Antibody variants against a Pectobacterium AraC/XylS-type domain

The target is an HTH araC/xylS-type domain-containing protein from Pectobacterium: MVATLRRRLSAEQTRFDVLLLETRMQHAMMLVQTTSWSMQRLAEACGYKSSARFSEQFKNRFGCSPTKIR

The starting antibody Fv, numbered sequentially along each chain, is: VH: EVQLVESGGGLVQPGGSLRLSCAASGFTSNNYNMHWVRQAPGQGLEWVAYINLYLGLISYADSVKGRFTISADTSKNTAYLQMNSLRAEDTAVYYCARNDFGVDNPHGTWKLDYWGQGTLVTVSS VL: DIQMTQSPSSLSASVGDRVTITCRASQSIGNWLAWYQQKPGKAPKLLIYSASYLQSGVPSRFSGSRSGTDFTLTISSLQPEDFATYYCQQSAADGDYATFGQGTKVEIK

Computed backbone of the complex, before any changes:
């Protein structure tokens, strides 16, 4: 019973994390397409502290760098 | 059981053309890049090109720009490499390779975790 | 473009030896590096990605590490089936292309 509840809570957290990342990455794609902002400004707007982390997540989601889109 | 199978290699004269195919089967995700990587006899690996199947984005190595064209037909799960103006230095085994990406793959850097068996292209007079 | 300098170009070792192979990037690539094993007549096989993550199905005697722009593949106890050529690859760290090191041939004594 406790183990079943723990598995369900972990699964729900995973779905939330997936949705949050998807929301951030869709926002990132829109900003990349509609602005000339620096990678740092894009990162900050999408909730990332560094442009390196932002670019990593963008490439993970879309398979290409943000600069390839522009 | 995932599989990539290259075909279309062969012997061709300098200045000739050849079209390679990479047929994919058993994959369940459409979020991927398809790559061509070649290896000349007795030499190391050289990345040639990729296509991002989700966005249709393409990039080439400088050594092949203007001569090679990568494309894909998603209805046939097949990627292609059209090779024109072939030179002796294009002689190699050509591999197709795949990297997956998307929200379910948080370490989806360009790691090439799926490879075909290779197809040999020989450019010789 | 990013260059990957791999060393040594070849080595000979005995079964049970600890083997290290080094790859140096010409500029910072973060953890955007993969290692591959290739046996004669076969396609390359992914061993390590993101500098240090072990690919599923790869024996735990393989490990990867990073110090700045220097990357190391380690085989903790060499086995007869580890006779192969090993390649590092920068995995799109600076743009949408990849670069391989020139390879390291590991020969079993």
């Amino acid at each position: 019973m406790v183990a079943t509840l723990r598995r369900r809570l972990s699964a729900e957290q995973t779905r939330f994390d997936v949705l949050l990342l998807e929301t951030r990455m869709q926002h990132a794609m829109m900003l990349v397409q509609t602005t000339s902002w620096s990678m740092q400004r894009l990162a900050e707007a999408c909730g990332y502290k560094s442009s390196a982390r932002f670019s990593e997540q963008f490439k993970n989601r879309f398979g290409c760098s943000p600069t390839k889109i522009r | 059981e995932v599989q990539l199978v290259e075909s279309g290699g062969g012997l061709v004269q300098p200045g000739g053309s050849l079209r390679l195919s990479c047929a994919a089967s058993g994959f369940t995700s459409n979020n991927y890049n398809m790559h061509w990587v070649r290896q000349a006899p007795g030499q190391g690996l050289e990345w040639v090109a990729y296509i991002n199947l989700y966005l249709g984005l393409i990039s080439y190595a400088d050594s092949v720009k203007g001569r090679f064209t990568i494309s894909a037909d998603t209805s046939k799960n097949t990627a292609y490499l059209q090779m024109n103006s072939l030179r002796a230095e294009d002689t190699a085994v050509y591999y197709c390779a795949r990297n997956d990406f998307g929200v379910d793959n948080p370490h989806g850097t360009w790691k090439l975790d799926y490879w075909g068996q290779g197809t040999l292209v020989t450019v010789s007079s | 473009d990013i260059q990957m300098t791999q060393s040594p170009s070849s080595l000979s070792a005995s079964v049970g030896d600890r083997v290290t192979i080094t790859c140096r990037a010409s500029q910072s690539i973060g953890n955007w590096l993969a290692w591959y094993q290739q046996k004669p007549g076969k396609a390359p096989k992914l061993l390590i990605y993101s500098a240090s993550y072990l690919q599923s199905g790869v024996p735990s005697r393989f490990s990867g590490s990073r110090s700045g722009t220097d990357f190391t593949l380690t085989i903790s106890s060499l086995q007869p089936e580890d006779f192969a050529t090993y390649y590092c690859q920068q995995s799109a760290a600076d743009g949408d292309y990849a670069t391989f090191g020139q390879g390291t041939k590991v020969e079993i004594k």

All structures and binding changes here are a computational model's predictions, not observations.

1. What happens if we swap VH Leu55 to Gln and VL Asp96 to Gly? The pair is predicted to weaken binding. Leu55, in CDR-H2, only grazes the target, whereas Asp96, in CDR-L3, lies against target Cys64 and Lys68 and hydrogen-bonds to Ser65. The variant cannot be placed reliably. Glycine has no side chain to make those bonds, a plausible cause, though Gln55 may contribute.

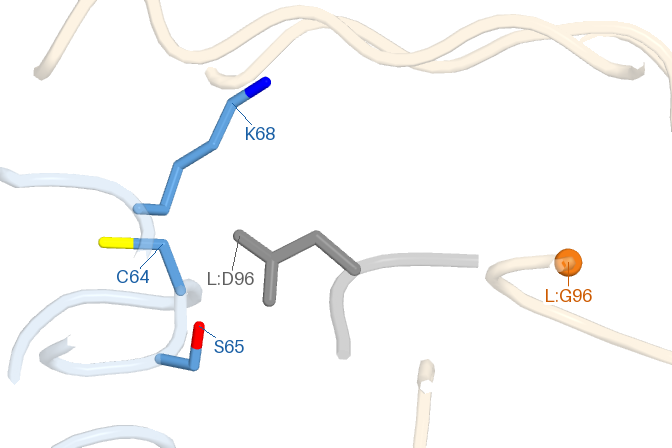
VL Asp96 to Gly, laid onto the earlier pose near target Cys64, Ser65 and Lys68, with the old side chain gray, the new orange and target residues blue. Here and below, any dashes link polar atoms that lie close in one sampled model; the discussion ignores those that don't recur across predictions.

2. How about VH Ser59 to Gly together with VH Gly102 to Asp? This variant comes out behind in the prediction. Ser59, in CDR-H2, just brushes target Lys68, while the backbone of Gly102, in CDR-H3, hydrogen-bonds to target Asn60. No dependable pose emerges. An added side chain could crowd that close backbone approach, but the swaps are not tested separately.

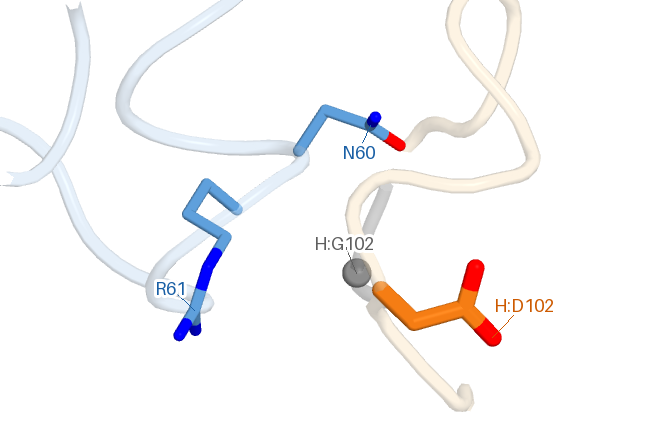
VH Gly102 to Asp, with target Asn60 and Arg61.

3. What does VH Gly108 to Val do on its own? It is predicted to destabilize the complex. This CDR-H3 glycine makes only faint contact with target Lys59 and Asn60, and with valine the binding position becomes uncertain. Perhaps a branched side chain lacks room, or the loop needs a bend that glycine adopts more easily.

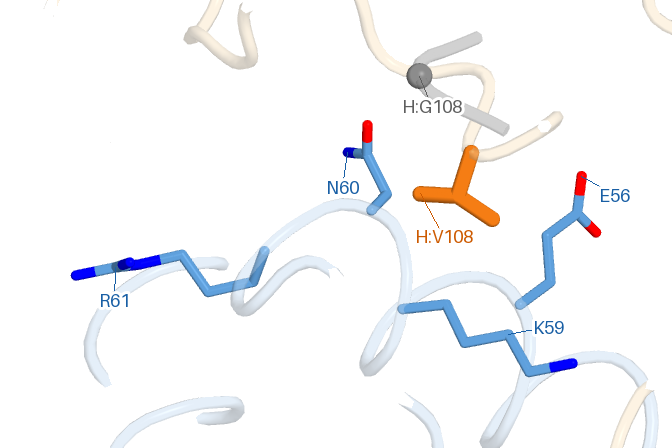
VH Gly108 to Val, laid onto the earlier pose near target Glu56, Lys59, Asn60 and Arg61.

4. Suppose we swap VH Val103 to Leu and VL Asp94 to Glu? The combination is predicted to strengthen binding, and it replaces the starting design as the current lead. In CDR-H3, Val103 hardly reaches target Val18, Glu22 and Arg61, while the longer leucine settles against Leu21, Glu22 and Arg61. Position 94, in CDR-L3, has no lasting contact before or after. The added packing is the likelier explanation, though it is not isolated.

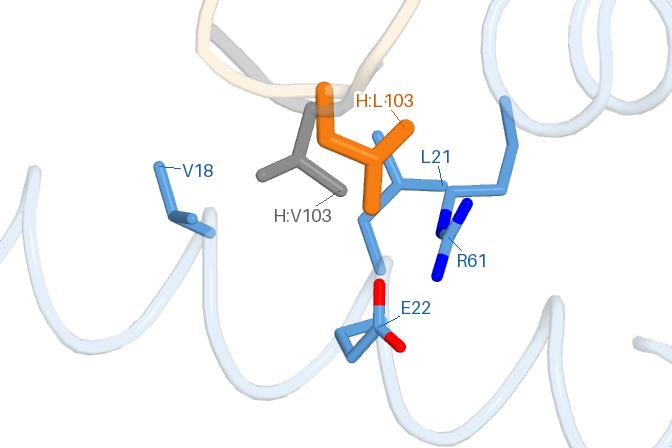
VH Val103 to Leu, with target Val18, Leu21, Glu22 and Arg61.

5. What follows from VH Leu57 to Ile plus VH Phe101 to Val? The prediction puts this variant behind the current lead. Leu57, in CDR-H2, rests on target Cys64 and Lys68, and Phe101, in CDR-H3, covers target Arg61, Phe62 and Gly63. The model finds no convincing fit afterward. Isoleucine mainly moves a branch, whereas valine gives up a broad ring, making it the stronger suspect.

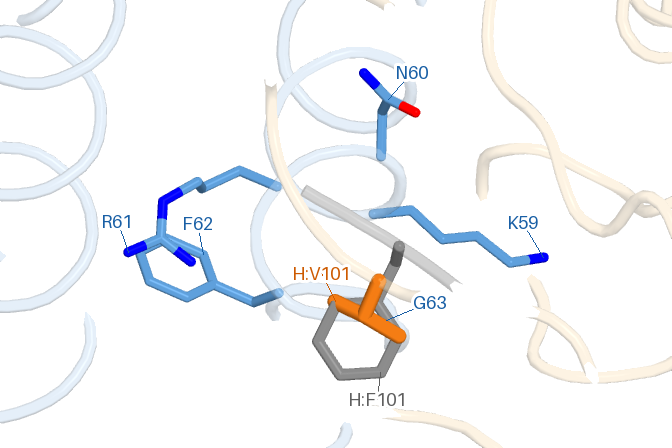
VH Phe101 to Val, with target Lys59 through Gly63.

6. And if we take VH Phe101 to Trp, with VL Ala93 to Ile? Binding is predicted to weaken. Phe101 lies across target Arg61, Phe62 and Gly63, and Ala93, in CDR-L3, skims target Lys59. Both replacements add bulk, and the resulting pose is unreliable. Tryptophan stays aromatic but may be the wrong shape, or isoleucine may crowd its surroundings.

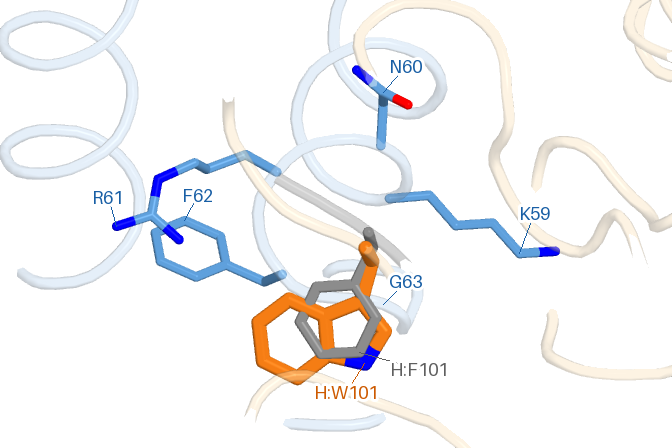
VH Phe101 to Trp, with target Lys59 through Gly63.

7. Where do VH Tyr54 to Met and VH Phe101 to Arg take us? They are predicted to destabilize the complex severely. Tyr54, in CDR-H2, and Phe101 both press on target Phe62, and the variant has no well-defined placement. Flexible chains replace both rings, and arginine brings positive charge near target Arg61. Lost packing and repulsion are both reasonable guesses.

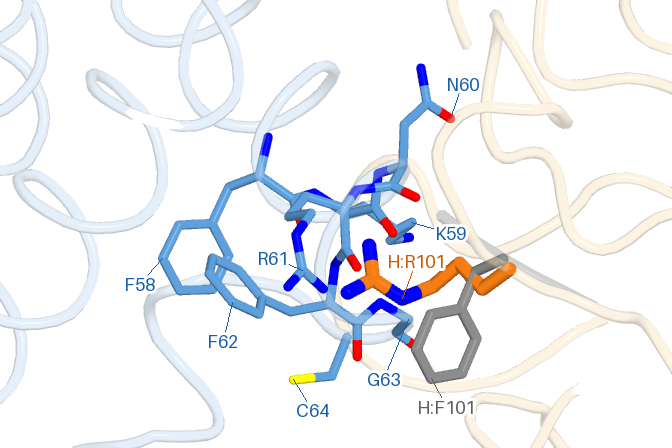
VH Phe101 to Arg, laid onto the earlier pose near target Phe58 through Cys64.

8. What comes of the single swap VL Gly95 to Val? It comes out ahead in the prediction and becomes the current lead. Gly95, in CDR-L3, only grazes target Lys59, whereas Val95 hydrogen-bonds to it through its backbone. VH Trp110 also gains packing on Lys59, VL Trp32 a hydrogen bond to target Glu56, and VL Ala93 packing on target Ser55. Valine restricts the backbone, so it may hold the loop in a favorable shape.

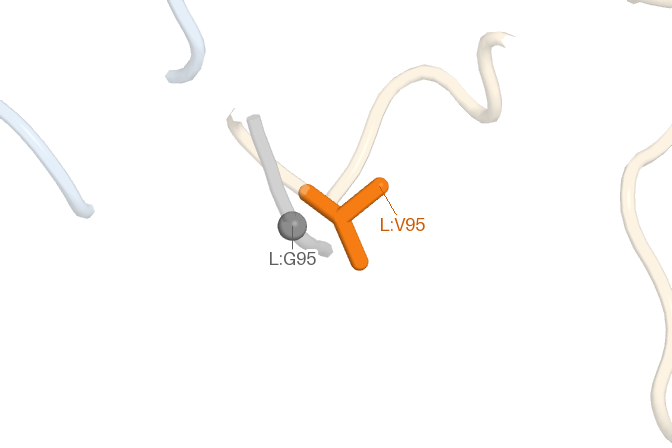
VL Gly95 to Val, with no target residue near enough to be drawn.

9. How does VH Leu57 to Trp fare alongside VH Leu103 to Asp? The variant falls far behind in the prediction. Trp57 keeps leucine's contacts with target Cys64 and Lys68 and adds Ile69, and a few contacts appear elsewhere. Asp103, however, loses the hold on target Leu21, Glu22 and Arg61. A short acid probably suits neither greasy Leu21 nor acidic Glu22, although tryptophan could carry its own cost.

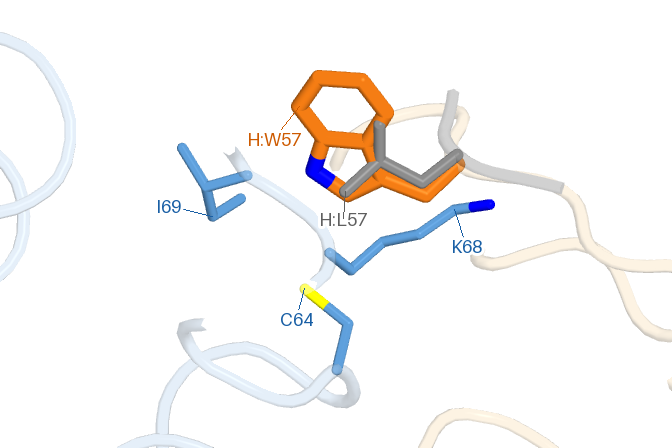
VH Leu57 to Trp, with target Cys64, Lys68 and Ile69.

10. What about VH Tyr54 to Phe with VL Asp96 to Asn? These are predicted to weaken binding sharply. Tyr54 packs against target Phe62, while Asp96 bonds to target Ser65 and lies along Cys64 and Lys68. Although shapes are nearly preserved, no trustworthy pose remains. One swap removes a hydroxyl and the other a negative charge beside a lysine, so polar chemistry seems to matter at one site or both.

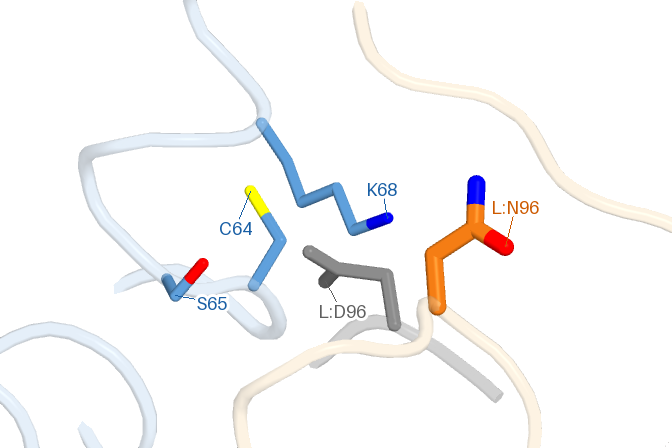
VL Asp96 to Asn, with target Cys64, Ser65 and Lys68.

11. What if VH Phe101 to Trp is paired with VL Trp32 to His? The model predicts a large destabilization of the complex. Trp32, in CDR-L1, both packs against and hydrogen-bonds to target Glu56, and histidine offers less surface for that. Phe101's seat on target Arg61, Phe62 and Gly63 is altered too, and the placement is doubtful. Trp101 also appears in variant 6, which casts suspicion on it without clearing His32.

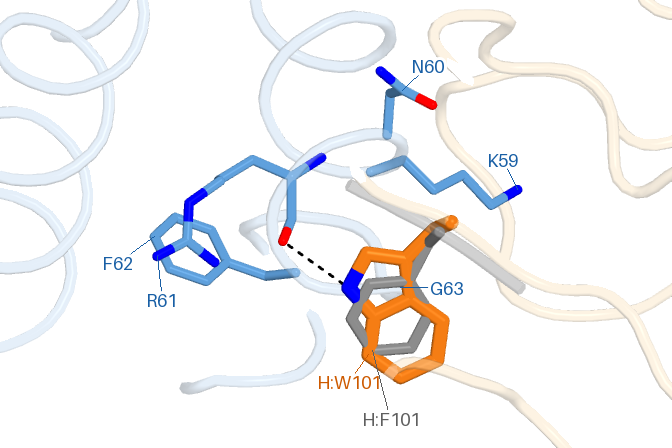
VH Phe101 to Trp, with target Lys59 through Gly63.

12. What is the effect of VH Tyr50 to Ala and VL Asp96 to Trp? The prediction leaves this pair well behind, by a wide margin. Tyr50, in CDR-H2, lightly touches target Gly63, Cys64 and Lys68, next to where Asp96 bonds to Ser65. The model cannot settle on a pose. Alanine may leave a gap, while tryptophan replaces a compact hydrogen-bond acceptor with an uncharged, bulky ring.

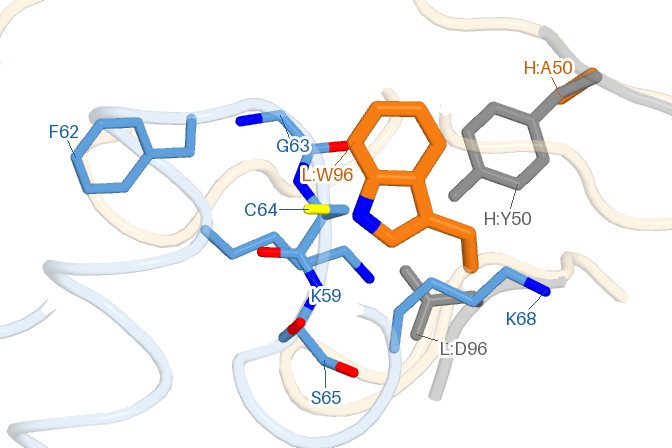
VL Asp96 to Trp and VH Tyr50 to Ala, laid onto the earlier pose near target Lys59, Phe62 through Ser65, and Lys68.

13. What do we get from VH Leu57 to Ile with VH Leu103 to Arg? Predicted binding is about unchanged, and the current lead stays. Ile57 adds target Ile69 to Cys64 and Lys68, while Arg103 keeps target Glu22 but loses Leu21 and Arg61. VH Leu55 gains target Met29, VH Ser59 loses its bond to Lys68, and VH Phe101 slips off Arg61. Gains and losses may cancel, with arginine's length and charge suiting Glu22. The apparent tolerance of Ile57 also points toward Val101 in variant 5.

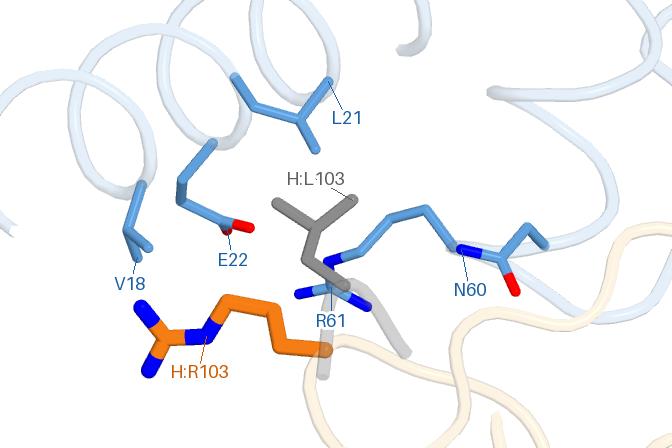
VH Leu103 to Arg, with target Val18, Leu21, Glu22, Asn60 and Arg61.

14. How do VH Tyr50 to Trp and VH Trp110 to Glu play out? Together they are predicted to stabilize the complex, and both enter the current lead. Trp50 packs on target Cys64, which tyrosine only brushed, while VL Asp96 gives up that contact. In CDR-H3, Glu110 merely grazes target Asn60, forfeiting tryptophan's packing on Lys59 and its bond to the Gly63 backbone. Meanwhile VH Thr109 bonds to Asn60 and VL Trp32 packs on Lys59. The larger ring and this rearrangement may outweigh the losses, but neither swap can claim sole credit.

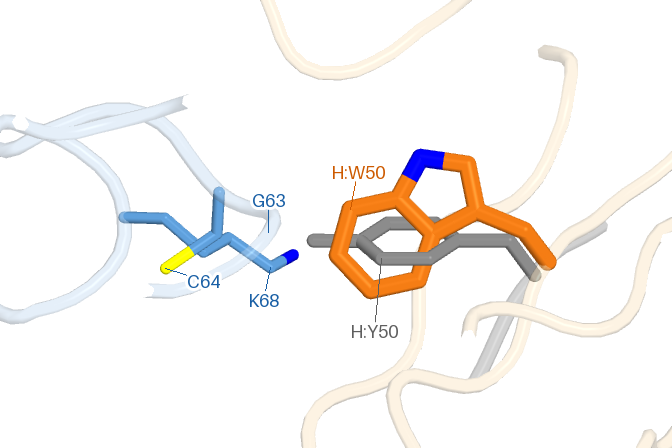
VH Tyr50 to Trp, with target Gly63, Cys64 and Lys68.

15. What happens with VH Asn99 to Gln and VH Thr109 to Ser, both in CDR-H3? This variant comes out ahead in the prediction and takes over as the current lead. Position 99 has no persistent target contact in either form. Ser109 keeps threonine's hydrogen bond to target Asn60 and shifts its packing from Lys59 to Asn60, while VL Ser91 gains a bond to Lys59. Dropping a methyl group may give the lysine room, though Gln99 could act indirectly.

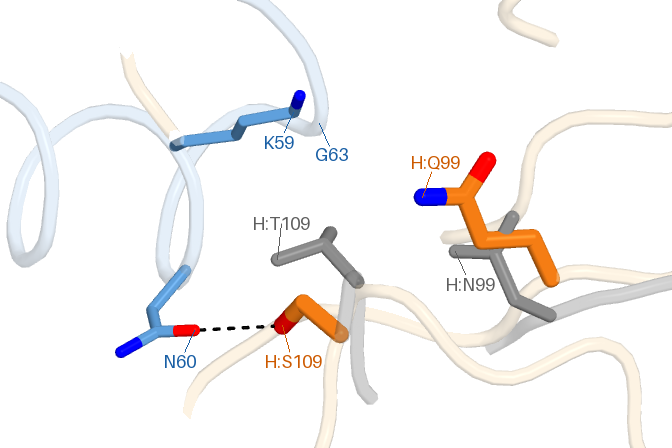
VH Thr109 to Ser and VH Asn99 to Gln, with target Lys59, Asn60 and Gly63.

16. And what of VL Ala92 to Pro with VL Glu94 to Leu? They are predicted to weaken binding greatly. In CDR-L3, the backbone of Ala92 hydrogen-bonds to target Lys59, and Glu94 just touches target Ser65. No secure pose is found for the variant. Proline constrains the backbone and may distort the loop around Lys59, while leucine removes a charge, and either could matter.

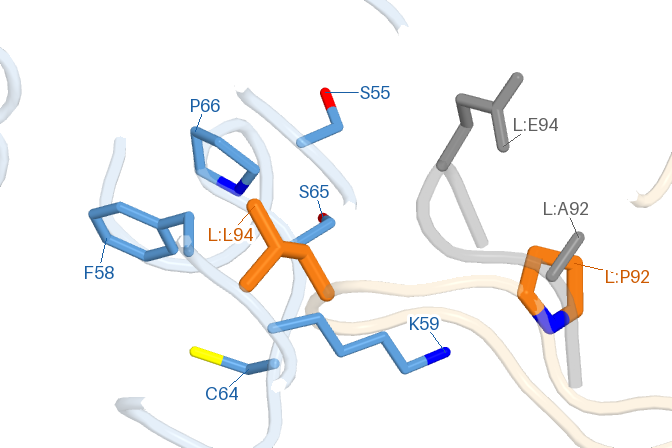
VL Ala92 to Pro and VL Glu94 to Leu, laid onto the earlier pose near target Ser55, Phe58, Lys59 and Cys64 through Pro66.

The best design overall is variant 15, predicted to bind far more strongly than the start, with a confidently modelled interface. It carries VH Trp50, Gln99, Leu103, Ser109 and Glu110, and VL Glu94 and Val95.

Its sequence is: VH: EVQLVESGGGLVQPGGSLRLSCAASGFTSNNYNMHWVRQAPGQGLEWVAWINLYLGLISYADSVKGRFTISADTSKNTAYLQMNSLRAEDTAVYYCARQDFGLDNPHGSEKLDYWGQGTLVTVSS VL: DIQMTQSPSSLSASVGDRVTITCRASQSIGNWLAWYQQKPGKAPKLLIYSASYLQSGVPSRFSGSRSGTDFTLTISSLQPEDFATYYCQQSAAEVDYATFGQGTKVEIK

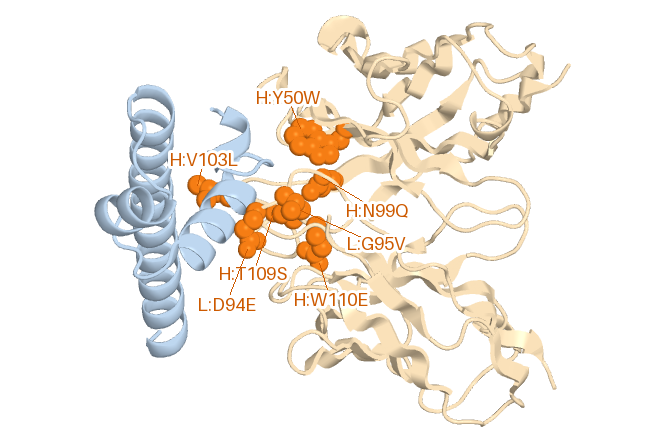
The whole final complex, with the target pale blue, the binder pale orange and side chains that differ from the start as orange spheres.

So what does this target want? The predictions favor aromatic cover for its Arg61, Phe62 and Gly63, supplied by VH Tyr54 and Phe101, with VH Asn33 and Asn52 bonding to the target backbone there. They favor VH Trp50 and a hydrophobic VH 57 against target Cys64, and a small acid, VL Asp96, at target Ser65 and Lys68. At VH 103 they favor a side chain that reaches Glu22, with leucine also covering Leu21.

Backbone geometry appears to count as much. Target Lys59 is held by the backbones of VL Ser91, Ala92 and Val95, with VL Trp32 packed against it and Glu56, while target Asn60 bonds to the VH Gly102 backbone and to VH Ser109.

The predictions argue against valine at VH 108 and, less directly because those swaps come in pairs, against replacing VH Tyr54, Phe101 or Gly102, or VL Trp32 or Asp96. The same caution applies to aspartate at VH 103 and proline at VL 92.